# Pairing a minibinder with a DUF4394 protein, swap by swap

The target is a bacterial DUF4394 domain-containing protein, or possibly one domain of it. Its binding site is an exposed beta strand, flanked by hydrophobic side chains from nearby loops and strands.

The target sequence: MPVAVSLSTNSRLTFSLADSPDLGTITQEVELRAARTVANGTGSGQANAAWASRVTLPAGQVYSLDLTNLPLAAFNLAGKLALSTLKDVQVIVNTTTANRHILYGVISPQDTTGYVARLNRGADFRWSDYTDGVAVTAGNKMLYIANPSGGSVVFDIAVAGVGTYTDT

The starting minibinder, 88 residues long: GPVVDYIAAAFYDEKTETLLAAMKHKDVKPGLVLEITPDGVTSTGENVEVSEDGRTFTQTLPDGRRRVATIKDREVTLELYEPNEPIN

This is the structural model for those sequences.
Amino acid sequence: MPVAVSLSTNSRLTFSLADSPDLGTITQEVELRAARTVANGTGSGQANAAWASRVTLPAGQVYSLDLTNLPLAAFNLAGKLALSTLKDVQVIVNTTTANRHILYGVISPQDTTGYVARLNRGADFRWSDYTDGVAVTAGNKMLYIANPSGGSVVFDIAVAGVGTYTDT
Amino acid sequence: GPVVDYIAAAFYDEKTETLLAAMKHKDVKPGLVLEITPDGVTSTGENVEVSEDGRTFTQTLPDGRRRVATIKDREVTLELYEPNEPIN
Repeated sequence: MPVAVSLSTNSRLTFSLADSPDLGTITQEVELRAARTVANGTGSGQANAAWASRVTLPAGQVYSLDLTNLPLAAFNLAGKLALSTLKDVQVIVNTTTANRHILYGVISPQDTTGYVARLNRGADFRWSDYTDGVAVTAGNKMLYIANPSGGSVVFDIAVAGVGTYTDT
Repeated sequence: GPVVDYIAAAFYDEKTETLLAAMKHKDVKPGLVLEITPDGVTSTGENVEVSEDGRTFTQTLPDGRRRVATIKDREVTLELYEPNEPIN
């Protein structure tokens, strides 16, 4: 049974993720997709959990996401969603204002000099590995996104993989 | 600090064969939560209309926006439509 969450927000730029990107196509709408459709489960090629959010990140601030404690309080659910394996990450910068960017994957809130990707206005980032994924451990459970630019940046973030839900 | 506009989540528990799908937007009540089981679908939230085939849940919010949850082959798509935006 496939487990996927496909999110469509206020605007879209559509690519076919199953097909190769057409680099010659410049007039497209992108729809944020939190996950692709995969078989439900916990093994290779499978996933059972997805989470997504849209964030406004003020200038100079760092967004922190704990993959073992994904926020669910907004649903009137007292539960906790925790990933044990990360298989998919997507970040899309919605802000189009000039001279705006975020740094995806900084080391910590106090050290933003190392990062995985710089995402300028309108940029996106996607990583996925549904075959094996990356185990989530105490040492790598945090995702940090920094905004070193001079004004607020709005972005969507989506993660998917293998996890557990604990109702409290 | 960071300001969260929405959160969406889905989780499948193979032991109970239950898919939980949920979406909540800042300053907009109520949220929308679906539990999908082999016995059927239940929803939590006010002003939720269900399509004839039981696969589309449309929640009309007080400000005229609509949350739409669509179930296809146990995949759930959660969307938010502006008041004048047509639903695809």

All structures and binding effects here are computed rather than measured, so they may be mistaken.

The binder's first strand lies alongside the target's, with binder V3, D5, Y6, A8, A10 and Y12 making backbone hydrogen bonds to the stretch from target N48 to T56. Each design adds swaps to the baseline, the best binder so far, and is compared with it. Swap positions always refer to the binder.

## The paired strands

If the binder is edited by A to I at position 8 and E to Q at position 79, it is predicted to bind about as strongly. Isoleucine keeps the backbone bond to target A52 without adding packing, and position 79 has no lasting contact either way. Binder Y6 loses some packing, at little apparent cost. The starting binder remains the baseline.

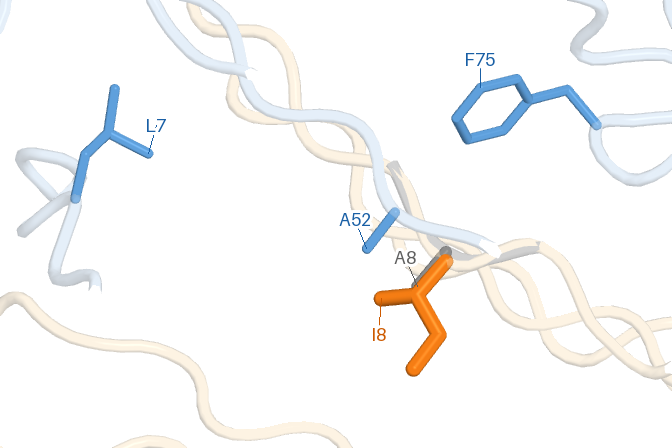
A to I at position 8, with the old side chain gray, the new one orange and target L7, A52 and F75 blue. Here and below, any dashes link polar atoms that lie close in one sampled model; the discussion ignores those that don't recur across predictions.

The next design models V to A at position 3 and F to M at position 11, and it appears to impair binding. Position 3 keeps its backbone bond to target T56. Binder F11 rests against target N48, L81, T164 and Y165, while methionine retains only L81 and Y165. Losing the broad ring is a plausible cause, though the swaps are not tested separately. Neither is kept.

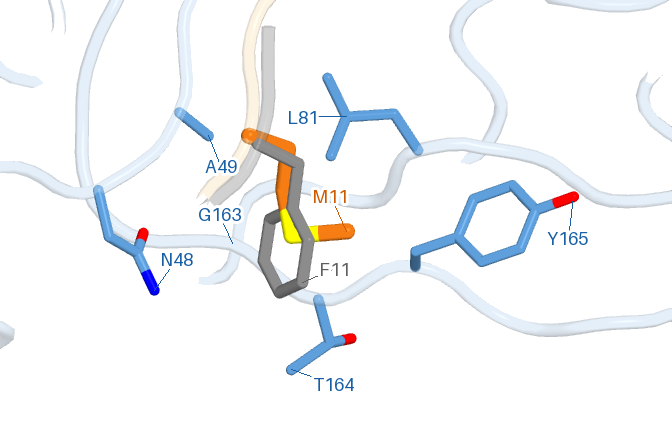
F to M at position 11, beside target N48, L81, T164 and Y165.

With D to Q at position 5, Y to A at 6, V to Y at 76 and L to D at 78, the modeled complex seems far more loosely bound. No reliable pose emerges, and the design is dropped. Alanine removes a tyrosine that lies against target A52, S53 and R54 and hydrogen bonds to D156. That could matter, as could putting a charge in place of binder L78.

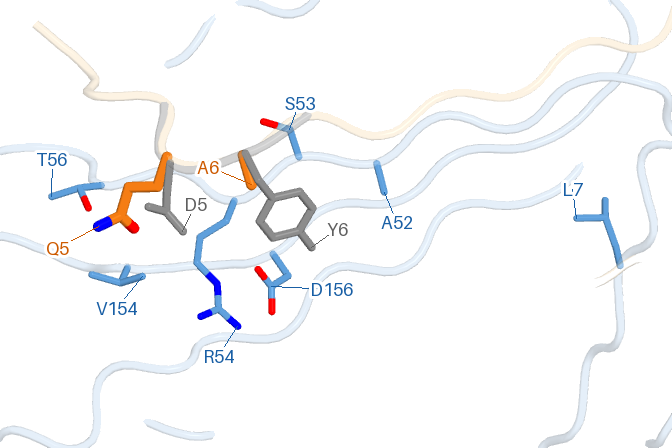
Y to A at position 6 and D to Q at 5, near target S53, R54 and D156.

Given A to L at position 10 and R to S at 74, the binder is expected to hold about as firmly. Position 10 keeps its backbone bond to target A50 while its packing moves from target V5 to L7. Position 74 exchanges contact with target M1 for a backbone bond to S6. These look like even trades, and the baseline stands.

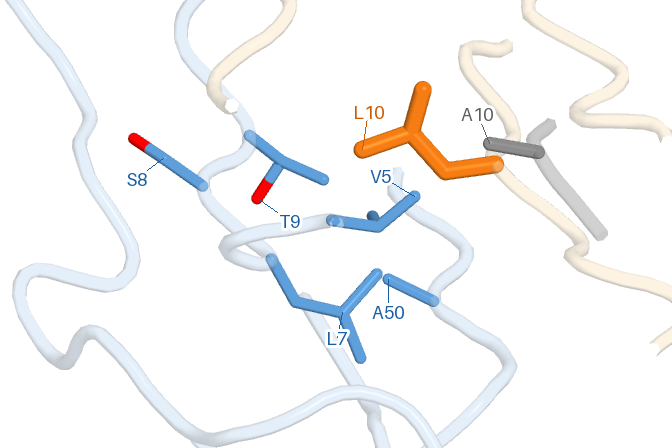
A to L at position 10, with target V5, L7 and A50.

## The flanks of the first strand

Modeled here are A to M at position 9 and A to S at 22, which appear to leave binding largely unaffected. Binder A9 only grazes the target, whereas methionine reaches the hydrophobic side chains of target L72, L81 and Y165. Meanwhile the pose shifts and position 22 loses target F75. A gain and a loss may cancel, and neither swap is retained.

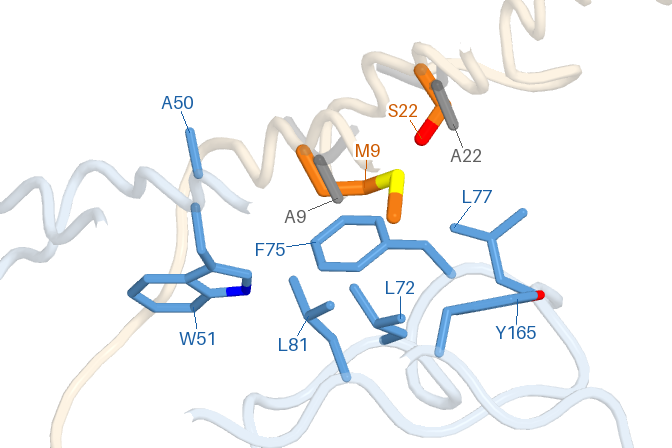
A to M at position 9 and A to S at 22, among target L72, F75, L81 and Y165.

With D to E at position 5 and E to K at 79, the predicted complex seems about as tightly bound. The longer glutamate keeps its contacts with target R54 and adds a hydrogen bond to T56, while the lysine just brushes target T27. The binder also moves, and its Y6 loses some packing. The baseline is unchanged.

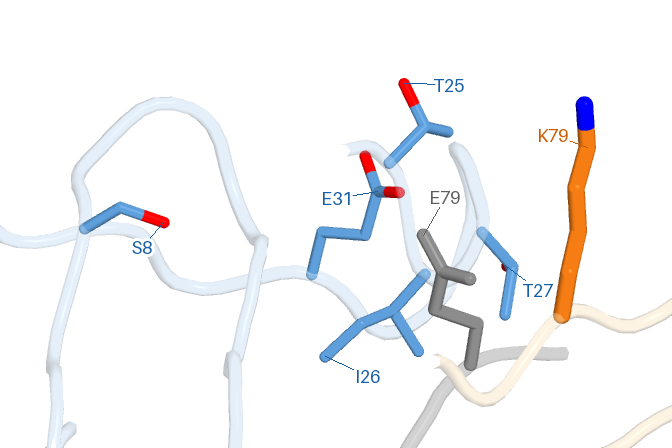
E to K at position 79, near target S8, T27 and E31.

If the swaps are A to K at position 9 and Y to Q at 12, predicted binding is much weaker. The binder cannot be placed with confidence, so any explanation is inference. Lysine would bring a charge toward hydrophobic target W51, L72 and F75, and glutamine removes the ring that lies against target N40. Both are discarded.

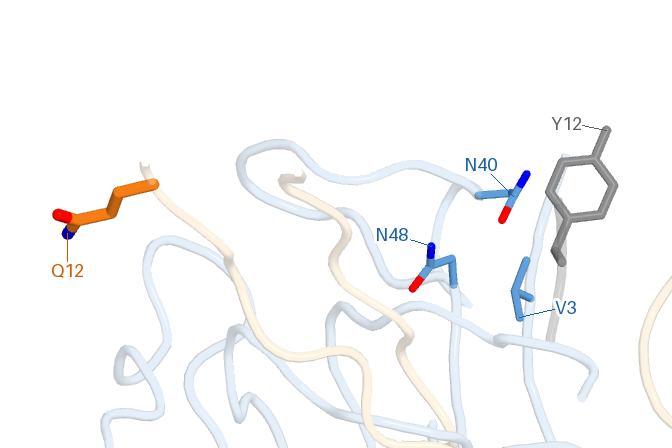
Y to Q at position 12, overlaid on the baseline pose beside target V3, N40 and N48.

This design combines V to N at position 3, I to W at 7, A to L at 8 and F to S at 11, and it appears to impair modeled binding severely. It has no dependable pose and is set aside. Tryptophan may crowd the space binder I7 fills among target W51, P71 and F75, while serine is probably too small to replace binder F11.

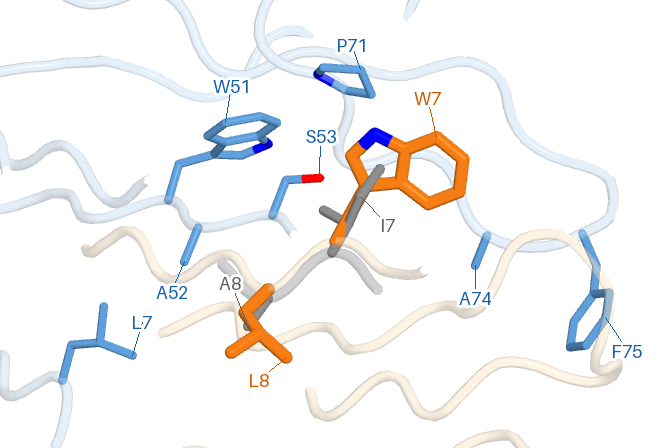
I to W at position 7 and A to L at 8, with target W51, A52, P71 and F75.

## The first strand and the outer contacts

With Y to F at position 12 and E to D at 75, the complex seems about as tight in the prediction. Phenylalanine preserves the packing against target N40 and the backbone bond to N48, suggesting that the tyrosine hydroxyl is dispensable here. The shorter aspartate gives up a hydrogen bond to target S6 without evident penalty. The baseline stays.

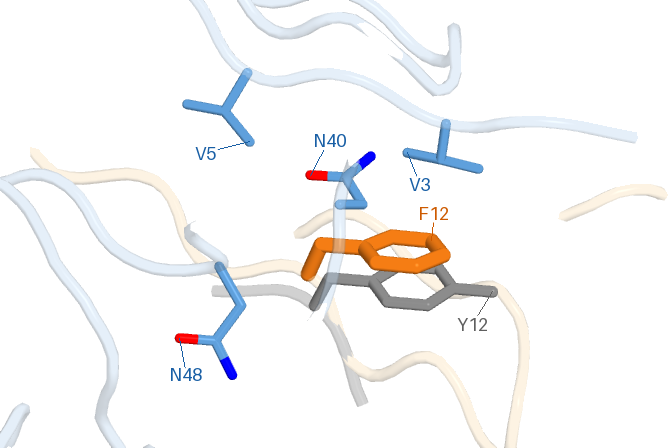
Y to F at position 12, beside target N40 and N48.

A binder carrying E to D at both positions 79 and 85 is predicted to bind about as strongly. Both swaps preserve the charge, and neither position engages the target consistently before or after. The pose moves and binder R74 leaves target M1, apparently a minor contact. Neither swap is adopted.

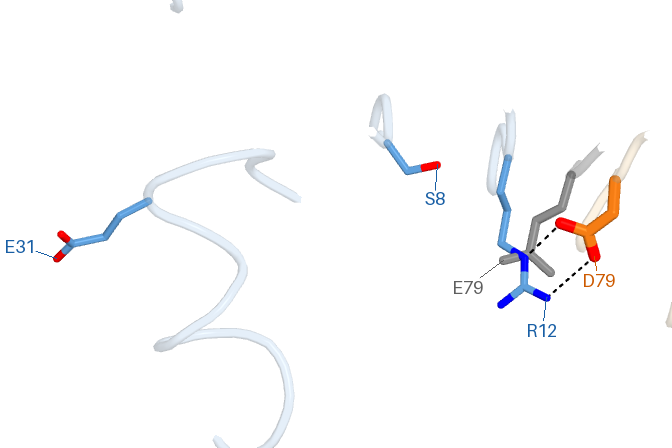
E to D at position 79, near target S8, R12 and E31.

Here the model takes P to F at position 2, Y to T at 6, A to Y at 22 and E to N at 79, and binding appears greatly impaired. Binder F2 adds target V55 and binder N79 bonds to target S8, but threonine keeps only the backbone bonds of position 6. In the altered pose, binder positions 7, 22 and 24 all lose target F75. The losses seem to outweigh the additions, and the design is dropped.

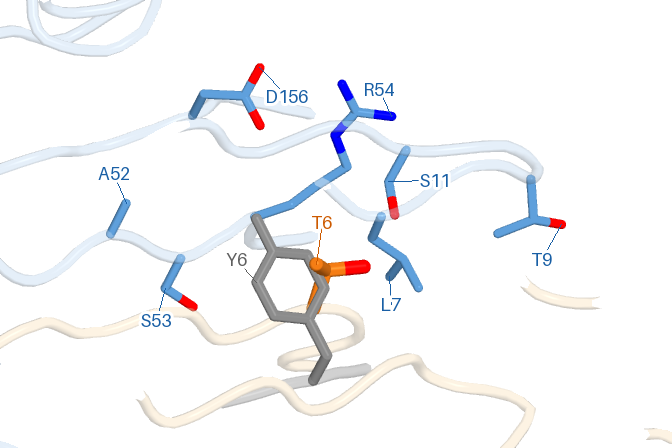
Y to T at position 6, with target S53, R54 and D156.

## The hydrophobic patch and the binder's body

With A to M at position 9, H to N at 25, V to I at 50 and R to H at 67, the modeled complex seems more tightly bound. Methionine reaches beyond alanine to settle against target L72 and L81, while the other swapped positions make no persistent contact. Binder R65 also ends up near the like-charged target R54. Filling the hydrophobic patch is an appealing explanation, but the earlier methionine design was neutral, so the accompanying swaps may matter. All four enter the new baseline.

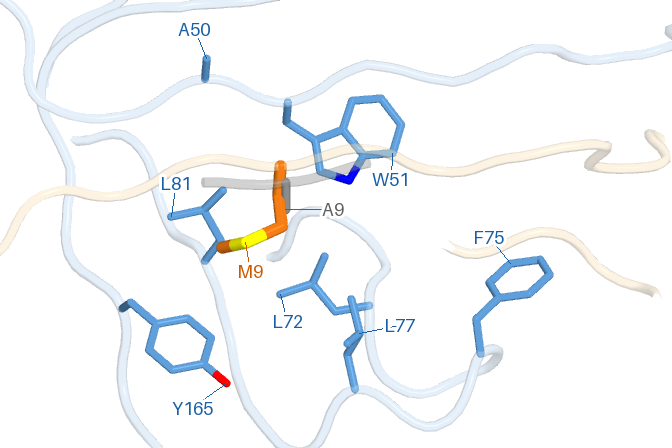
A to M at position 9, among target W51, L72, L81 and Y165.

If this baseline receives A to V at position 10, Y to N at 12, I to L at 36 and E to A at 75, it is expected to bind far less strongly. Its placement becomes uncertain, and the swaps are rejected. Position 12 again loses the ring that meets target N40, a possible cause, though position 75 also loses the side chain that touches target S16.

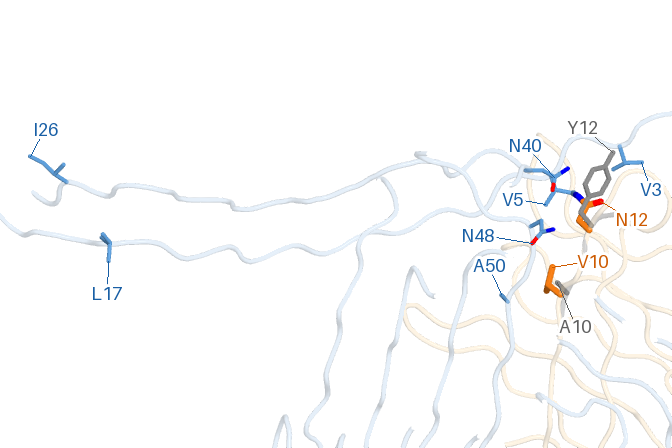
Y to N at position 12 and A to V at 10, near target N40, N48 and A50.

What is modeled next is V to T at position 33 and S to V at 43, and the pair appears to enhance binding. Binder V33 only skims target L77, and neither new residue holds a contact, so the contacts do not explain the gain. Valine generally suits beta strands and might steady the binder at position 43. Both swaps join the baseline.

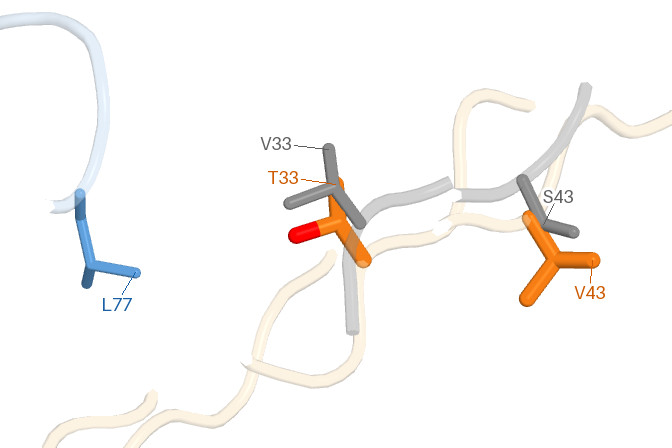
V to T at position 33 and S to V at 43, with target L77.

With I to F at position 7, M to Y at 9, K to R at 26 and E to Q at 82, the predicted complex seems more loosely bound. The rings find new neighbors, but position 7 loses target P71 and F75, and position 9 loses target L81. Position 26 still touches target F75, while neutral glutamine removes the salt bridge from binder E82 to target R54. Either fit or charge could be responsible, and the baseline holds.

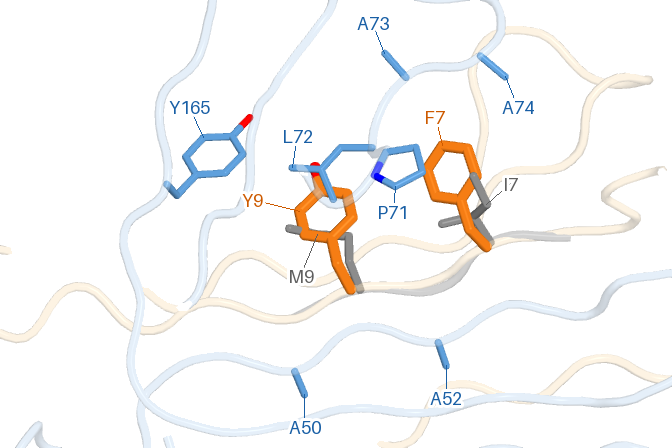
I to F at position 7 and M to Y at 9, among target P71, L72, A74 and Y165.

## Along the first strand to the N terminus

Edited by V to A at position 3, A to Q at 10, F to W at 11 and E to D at 85, the binder is predicted to bind much more weakly. No trustworthy pose is found, and nothing is kept. Tryptophan may be too bulky where binder F11 fits against target L81 and Y165, though glutamine could also disturb the pairing with target A50.

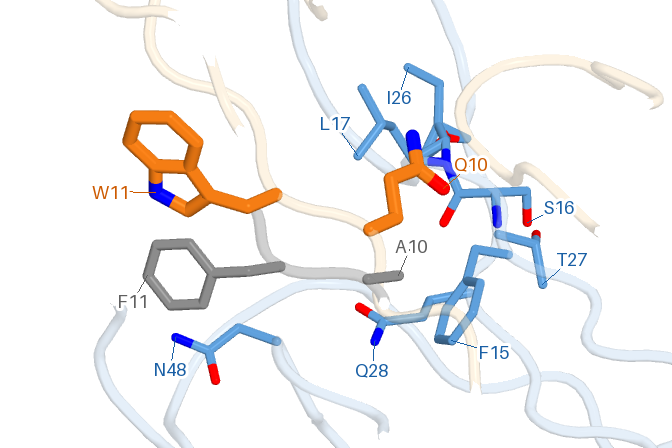
F to W at position 11 and A to Q at 10, overlaid on the baseline pose with target F15, L17, I26 and N48.

This design models P to I at position 2, M to Y at 9, T to I at 37 and R to L at 74, and it appears to weaken binding sharply. It too lacks a reliable pose and is discarded. Of these positions, only 2 and 9 contact the target in the baseline. Isoleucine replaces a rigid proline against target L57 and Y63, and tyrosine may fit the hydrophobic patch less well than flexible methionine.

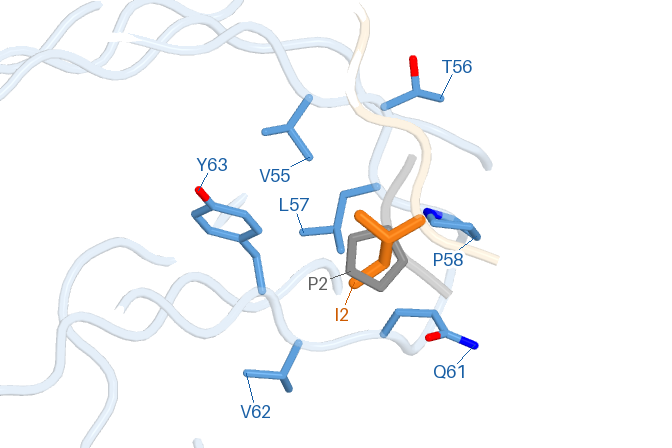
P to I at position 2, beside target L57, Q61 and Y63.

With D to E at position 5 and Y to F at 6, the computed complex seems looser. Phenylalanine lacks the hydroxyl to bond with target D156, and in a shifted pose its ring sits against target W51, L72, A73 and L77. Its backbone bonds to target S53 and R54 disappear as well. Glutamate keeps its backbone bond to target R54 and was tolerated earlier, so suspicion falls on position 6. Neither swap is kept.

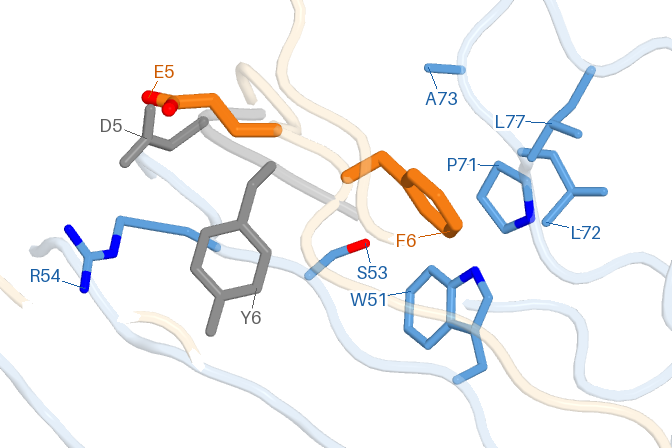
Y to F at position 6 and D to E at 5, with target W51, R54, L72 and L77.

## The whole interface

The best design is predicted to bind more strongly than the start, with a confidently modeled interface. It carries A to M at position 9, H to N at 25, V to T at 33, S to V at 43, V to I at 50 and R to H at 67.

Its sequence: GPVVDYIAMAFYDEKTETLLAAMKNKDVKPGLTLEITPDGVTVTGENVEISEDGRTFTQTLPDGRRHVATIKDREVTLELYEPNEPIN

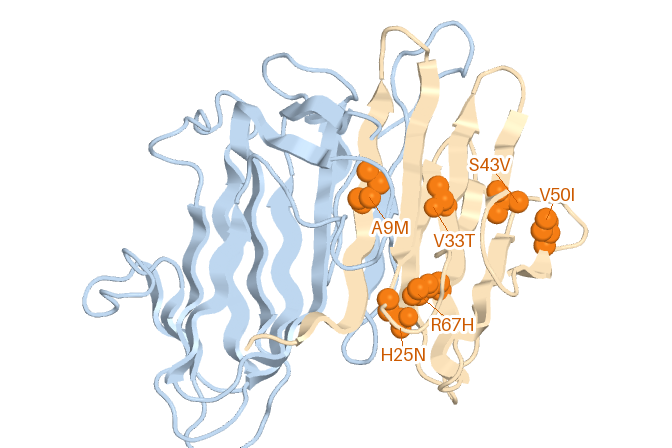
The final complex, with the target pale blue, the binder pale orange and side chains that differ from the start as orange spheres.

The predictions favor a binder whose first strand pairs with target N48 to T56 and carries well-fitted side chains. On the binder, that means tyrosine at 6 to reach target D156, medium-sized hydrophobic residues such as I7 and M9 facing the patch around target L72, phenylalanine at 11, and tyrosine or phenylalanine at 12. Binder P2 against target Y63, binder K24 and K26 against target F75, and binder E82 opposite target R54 round out the interface.

Binder positions 8 and 10 mainly contribute backbone bonds and can accept isoleucine and leucine respectively, while swaps away from the interface can also help. Because every design changes several residues, individual lessons remain inferences. Still, the predictions favor avoiding small or polar non-aromatic replacements at 6, 11 and 12, aromatic rings at 7 and 9, tryptophan at 11, and a charge at 9.